A nanobody against the PCI domain of eIF3 subunit M

The starting design is a nanobody that rests all three CDR loops and part of its framework against the PCI domain of eukaryotic translation initiation factor 3 subunit M from Dictyostelium discoideum. All structures and binding effects described here are computed, not measured.

Target sequence: QRMLSHQFLVKYLQTFTKEDSQEAQEDAVRVCIESISLQELYQSDYLLDLPAVQYLEGSTVSANSLTYELMKIFATEQLDSFLQFQQKNPNFLSTIGLSNDDCLQKIRLLSLATLTSEQSKVPYSLISKMLQIDENEVEMWVINAMEGDLLDAKLDQLNRIVNVNSSTQ

Starting nanobody: EVQLVESGGGLVQPGGSLRLSCTASGMIDNARSIGWYRQAPGNQRELAATIVGPNDFVYADSVKGRFTISRDKNTVYLQMNSLKPEDTAVYYCHLLRLSRKRRQPYYWGQGTQVTVSS

Here is the predicted structure of the unmutated complex.
Amino acid sequence: QRMLSHQFLVKYLQTFTKEDSQEAQEDAVRVCIESISLQELYQSDYLLDLPAVQYLEGSTVSANSLTYELMKIFATEQLDSFLQFQQKNPNFLSTIGLSNDDCLQKIRLLSLATLTSEQSKVPYSLISKMLQIDENEVEMWVINAMEGDLLDAKLDQLNRIVNVNSSTQ
Amino acid sequence: EVQLVESGGGLVQPGGSLRLSCTASGMIDNARSIGWYRQAPGNQRELAATIVGPNDFVYADSVKGRFTISRDKNTVYLQMNSLKPEDTAVYYCHLLRLSRKRRQPYYWGQGTQVTVSS
Repeated sequence: QRMLSHQFLVKYLQTFTKEDSQEAQEDAVRVCIESISLQELYQSDYLLDLPAVQYLEGSTVSANSLTYELMKIFATEQLDSFLQFQQKNPNFLSTIGLSNDDCLQKIRLLSLATLTSEQSKVPYSLISKMLQIDENEVEMWVINAMEGDLLDAKLDQLNRIVNVNSSTQ
Repeated sequence: EVQLVESGGGLVQPGGSLRLSCTASGMIDNARSIGWYRQAPGNQRELAATIVGPNDFVYADSVKGRFTISRDKNTVYLQMNSLKPEDTAVYYCHLLRLSRKRRQPYYWGQGTQVTVSS
């Protein structure tokens, strides 16, 4: 199972120290890419505490430092940061085997979860602006987030408001 | 760390005006949005108006045409005209960040009371 394999890789990387992190660079890159490509994996901030992953930030190999930056965006940031990364690095995703459409979908869902956290009524127009989607698409994105268990909400189509019960961040 | 301090609330008659201010301490250059939410007694907190980009705003339908949000550096203003009794609420300044922290993407002020009553 891909998730179980990911968890074992994380445990393996936990055995490395700052002093031997250079030896684990390929595995650290792989765990970062997995954290982005696994659609069911929404919380990946545990990677930031791994010395082997931290080592990538200062890497002179640009692919390593870019992979770290991308992982950090998915772990701690939102859609706008991903779009800025893509504008600066337009072909990078394909070089590491990631689908642009899949990544965009994931970061939009994560951003929706953040936007709806601690709010009980969220207008469609706010969601449209934050996710940079047409207002006509808002209902589809909310339904997708509910199917993924990121959001428990009810659509008020008449008033164009999302009534939020809970949100996962 | 950001602190948000609201001012400008008070008692006003129907049809009157108030101007709310929110001053942010700290760096807000990378705020994703900054604006105002309100909570009437017995109700859930809801958006009134927020700035989501340069010259890009979101207003609740209930305040469109009566409220105007604006920003000057670290201070956000809400000009509230033609006030109605249903505008009575605690108004909270709210900032959403492009967060570098895993668990705190937003900040709330302590709130300022607006009461519209004859």

Numbering runs sequentially along each chain and follows no antibody scheme. In CDR1, R32 forms a salt bridge with target D80. In CDR2, V52, D56 and V58 gather around target K129. CDR3 reaches target D45 and D49 through R102 and the target backbone at T114 and S117 through Y106. Framework residues Y37, Q44 and L47 meet target Q119, S120 and P123.

The first variant combines D56->T in CDR2 with R102->N in CDR3, and the predicted effect is strongly negative. Neither neutral replacement can supply the original salt bridges, from D56 to target K129 and from R102 to target D45 and D49. No reliable bound arrangement emerges, and either loss could be responsible.

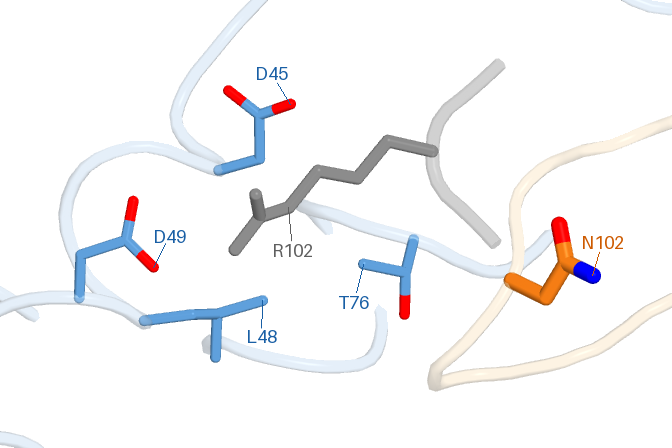
R102->N overlaid on the earlier pose, with the old side chain gray, the new one orange, and target D45, L48, D49 and T76 blue. Throughout, dashed lines are the polar contacts of just the one model drawn; the text goes by what most predictions agree on, which may be fewer bonds.

Making F57->I in CDR2 and L98->I in CDR3 is expected to reduce affinity sharply. Originally F57 only grazes target K129, while L98 lies against target D80. Isoleucine branches nearer the backbone and may disturb either loop, but the variant's placement is too uncertain to tell.

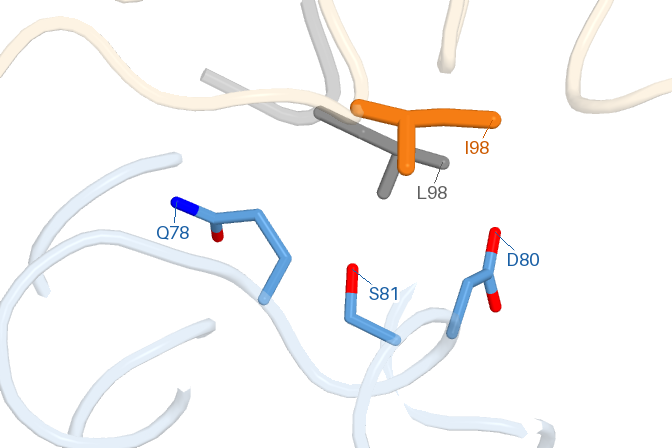
L98->I beside target Q78, D80 and S81.

For R32->K in CDR1 with L96->V in CDR3, the predicted effect is large and negative. Besides pairing with target D80, R32 hydrogen-bonds to the backbone of target K129; L96 makes only glancing contacts. The variant has no dependable pose. Lysine keeps the charge but may be unable to reach both partners as arginine's broad tip does.

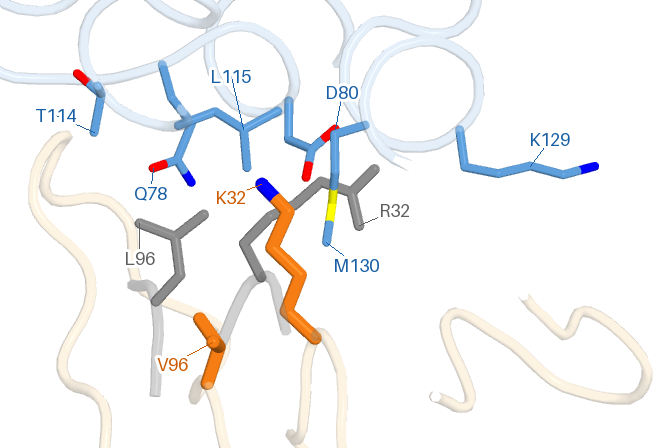
R32->K and L96->V among target Q78, D80, T114, L115, K129 and M130.

Together, V58->K and R102->K are expected to reduce affinity greatly. V58 lies against target L126 and K129, so lysine there could bring two positive charges together. Lysine at binder position 102 may also span the target's two aspartates less well than arginine. Without a credible model of the complex, both remain conjectures.

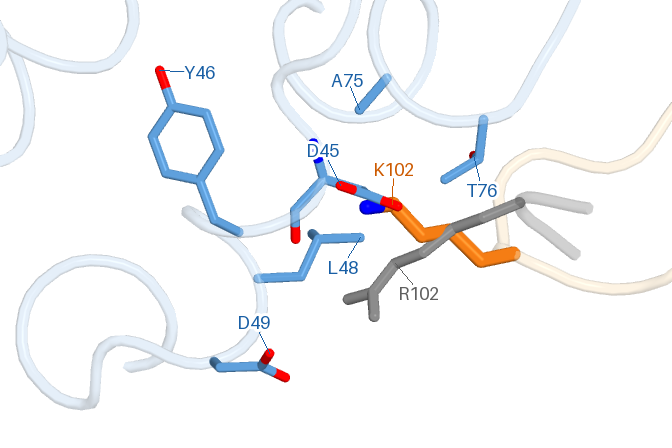
R102->K overlaid on the earlier pose, near target D45, L48 and D49.

The CDR3 changes L98->S and R103->G have a positive predicted effect. Where leucine merely leans on target D80, serine hydrogen-bonds to it, and its backbone bonds to target Q78. A small polar group plausibly suits this spot, although position 103, without lasting contact before or after, could contribute through loop shape. Binder R102 loses its salt bridge to target D49. Both changes carry forward.

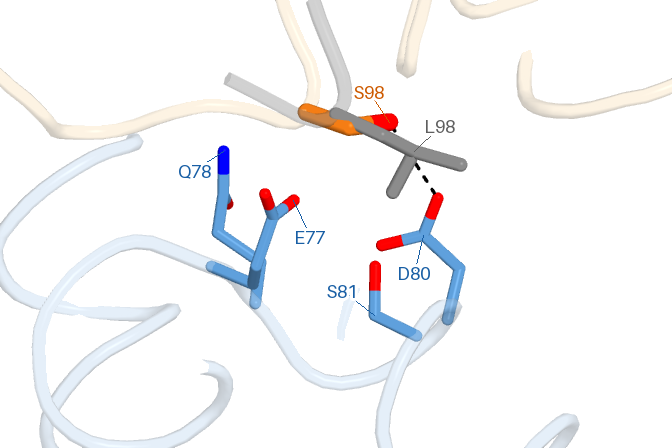
L98->S beside target E77, Q78, D80 and S81.

On this new background, D56->S with V58->G is expected to reduce affinity severely. Both original side chains rest on target K129, and V58 also covers target S125 and L126. Shrinking them probably strips away much of CDR2's hold on this helix, and the nanobody cannot be placed with confidence.

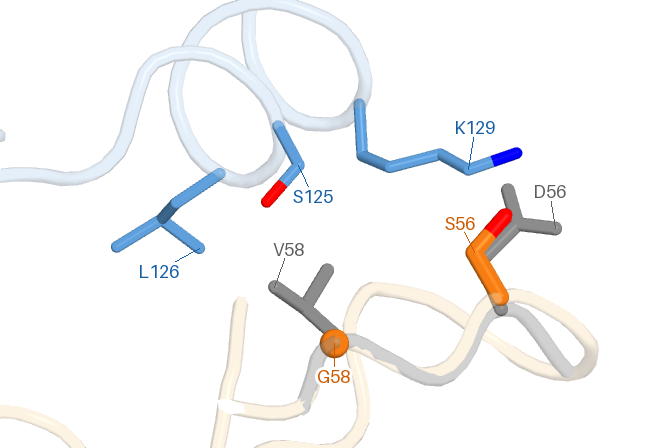
V58->G and D56->S overlaid on the earlier pose, by target S125, L126 and K129.

Pairing K101->G with Y106->H in CDR3 is expected to enhance affinity. In the best design so far, the tyrosine hydrogen-bonds to the target's Q119 and L115 backbone. Histidine instead bonds to the target's T114 and S117 backbones and S117 side chain, suggesting that the smaller ring fits well here. Position 101 only brushes target T76 either way, but its neighbor R102 regains the salt bridge to target D49. The two contributions cannot be separated, and both changes are kept.

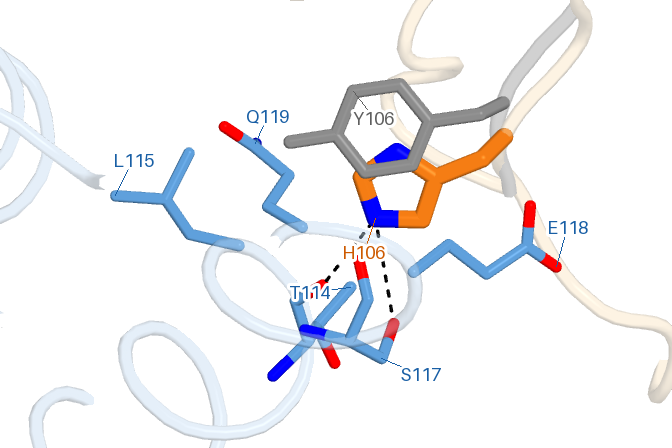
Y106->H with target T114, L115, S117, E118 and Q119.

With G101->Q and H106->R, the predicted effect is strongly negative. Arginine bonds to the target backbone at T114, L115 and S117 but lacks histidine's packing and its bond to the target S117 side chain. Glutamine adds no firm contact and may restrict a turn that glycine allows. Binder S98, R102 and W108 each lose a polar contact too.

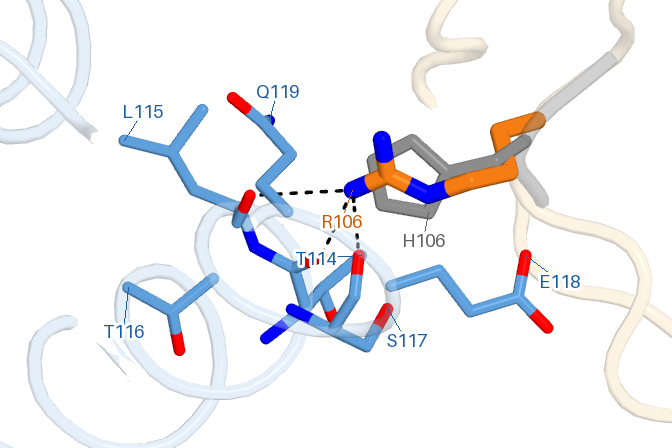
H106->R beside target residues T114 through Q119.

The CDR2 change P54->N is expected to leave affinity about the same. Neither residue engages the target consistently, and new packing between binder L96 and target M130 brings no evident benefit. Proline stays.

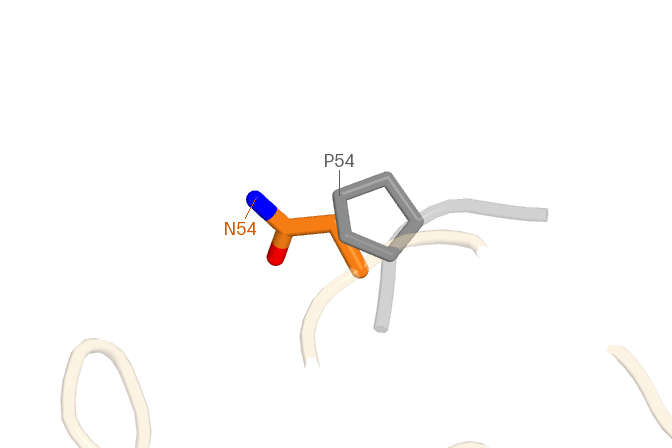
P54->N, with no target residue near enough to draw.

For S98->D, the predicted effect is roughly neutral. Serine here contributes just a backbone bond to target Q78. Aspartate hydrogen-bonds to the target's D80 backbone and to its S81, but sits near the negative charge of target D80, which may cancel the gain. Serine is retained.

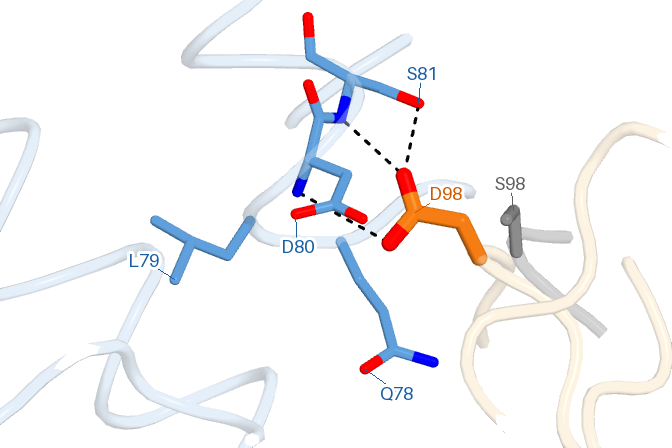
S98->D near target Q78, L79, D80 and S81.

Combining V52->Q in CDR2 with R100->D in CDR3 is expected to reduce affinity greatly. V52 nestles against target K129 and M130, where a longer polar side chain may fit poorly. R100 skims target E77, which could repel an aspartate. The modelled pose is too doubtful to distinguish these explanations.

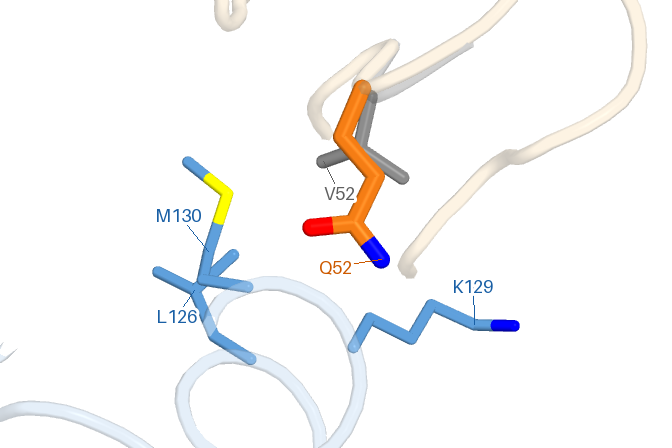
V52->Q overlaid on the earlier pose, against target L126, K129 and M130.

The single change R100->W has a positive predicted effect. Arginine scarcely reaches the target, whereas tryptophan lies against target T76, E77, Q78 and T114 and makes a backbone-to-backbone hydrogen bond with T76. The broad ring appears to use surface that was left uncovered. Binder S99 gains a bond to target E77, while binder S98 and H106 give up some contacts. Tryptophan joins the best design so far.

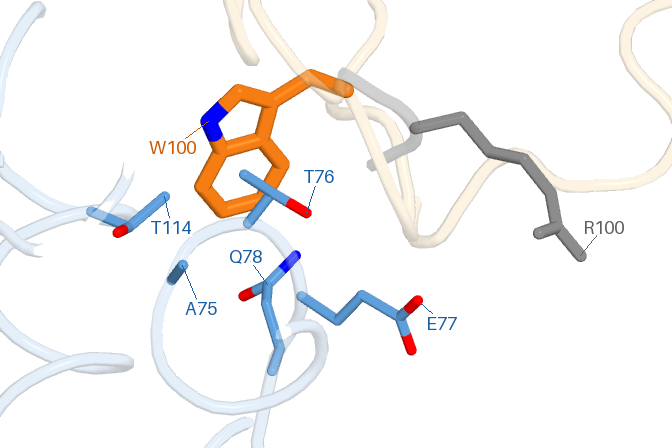
R100->W with target A75, T76, E77, Q78 and T114.

Introducing D56->F and F57->Y is expected to reduce affinity sharply. Phenylalanine cannot reproduce the salt bridge from D56 to target K129, which F57 hardly touches. No convincing pose is found; the missing charge is the likelier cause, though it is not tested alone.

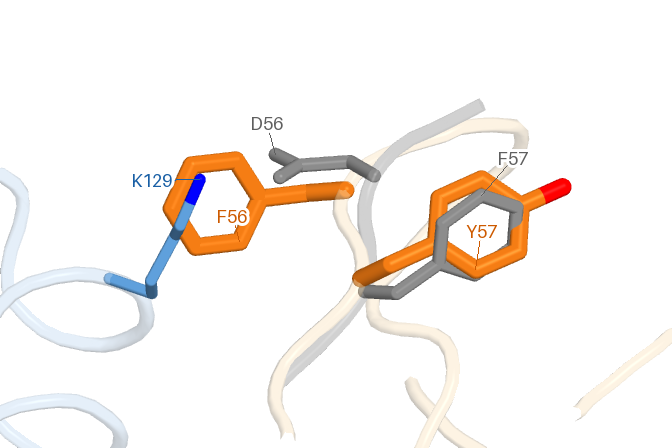
D56->F and F57->Y overlaid on the earlier pose, beside target K129.

For W100->M, the predicted effect is negative. Methionine still meets target T114 but loses the packing on target T76, E77 and Q78, along with the backbone bond. A flexible hydrophobic chain seems an incomplete substitute for a flat ring.

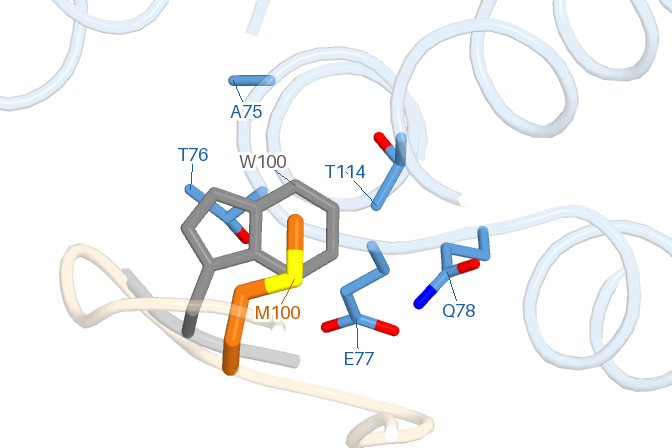
W100->M near target T76, E77, Q78 and T114.

A variant carrying D56->S and L96->Y has a strongly negative predicted effect. Serine removes the charge facing target K129, and tyrosine may crowd the space where L96 lightly touches target Q78, T114, L115 and M130. How this variant would sit remains unresolved.

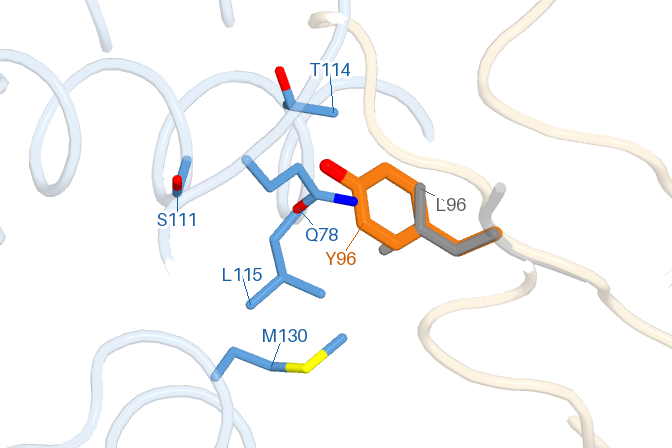
L96->Y among target Q78, S111, T114, L115 and M130.

In CDR3, R97->W leaves predicted affinity essentially unchanged. Both residues bond to target Q78 through their own backbone, which probably explains why the side chain matters little. Arginine remains.

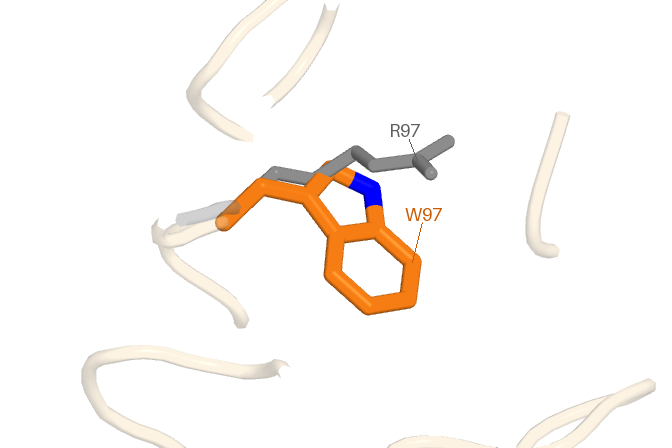
R97->W, shown without target residues.

On its own, H106->R is expected to reduce affinity. Arginine makes more bonds to the target backbone but gives up histidine's packing on target L115 and its bond to the target S117 side chain. Salt bridges from binder R32 to target D80 and binder E46 to target K121 also vanish, suggesting that the longer side chain shifts the wider interface.

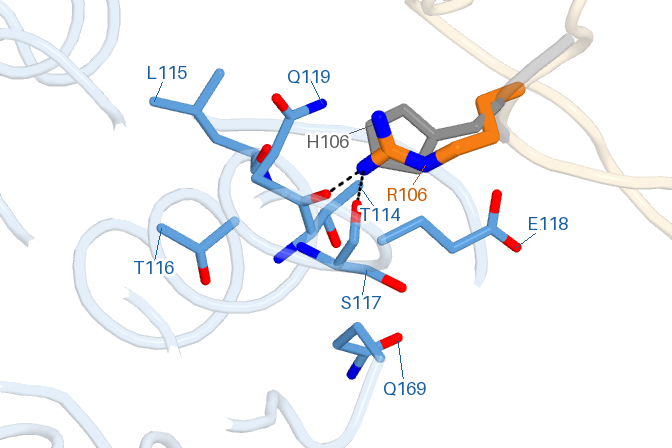
H106->R with target T114, L115, S117, E118 and Q169.

The predicted effect of S99->K with W100->Y is about neutral. Lysine keeps serine's packing on target E77 but not its hydrogen bond. Tyrosine covers less of the target than tryptophan, yet preserves the backbone bond to target T76 and adds a bond to target T114. Gains and losses appear to balance, and neither change is adopted.

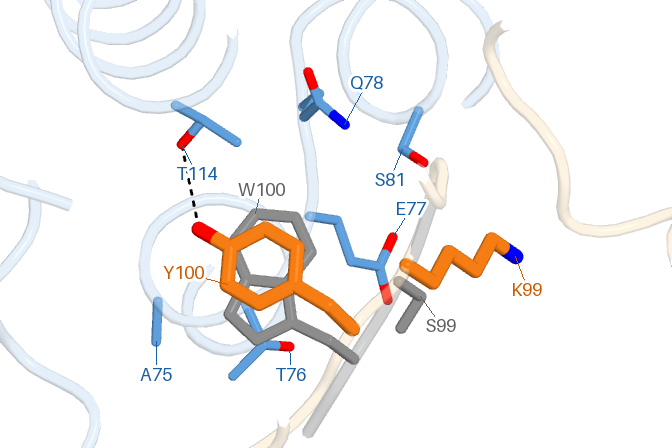
W100->Y and S99->K near target T76, E77, Q78 and T114.

The best design overall carries L98->S, R100->W, K101->G, R103->G and Y106->H, all in CDR3. Together they are expected to enhance affinity greatly over the start, and the interface is modelled with confidence.

Final nanobody: EVQLVESGGGLVQPGGSLRLSCTASGMIDNARSIGWYRQAPGNQRELAATIVGPNDFVYADSVKGRFTISRDKNTVYLQMNSLKPEDTAVYYCHLLRSSWGRGQPHYWGQGTQVTVSS

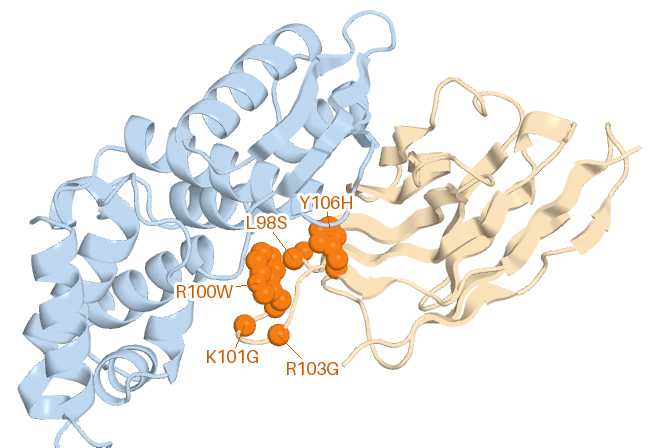
The final complex, with the target pale blue, the nanobody pale orange and the changed side chains as orange spheres.

For this target, the predictions favor an aromatic ring at binder position 100, against target T76 and T114, and histidine over arginine at position 106, beside target L115 and S117. They accept a small polar residue at binder position 98 and glycines at 101 and 103, although the gains there come only from paired changes. Binder positions 54 and 97 tolerate the replacements tried.

The predictions also favor keeping the charge pairs: binder R32 with target D80, binder D56 with target K129, and binder R102 with target D45 and D49. Compact hydrophobic residues at binder positions 52 and 58 cover the helix around target K129, while framework Y37, Q44, E46, L47 and W108 line the target stretch from E118 to P123. Replacing those charge-paired residues, even arginine with lysine, or altering the two valines or binder L96 is best avoided, bearing in mind that every such variant also carries a second change.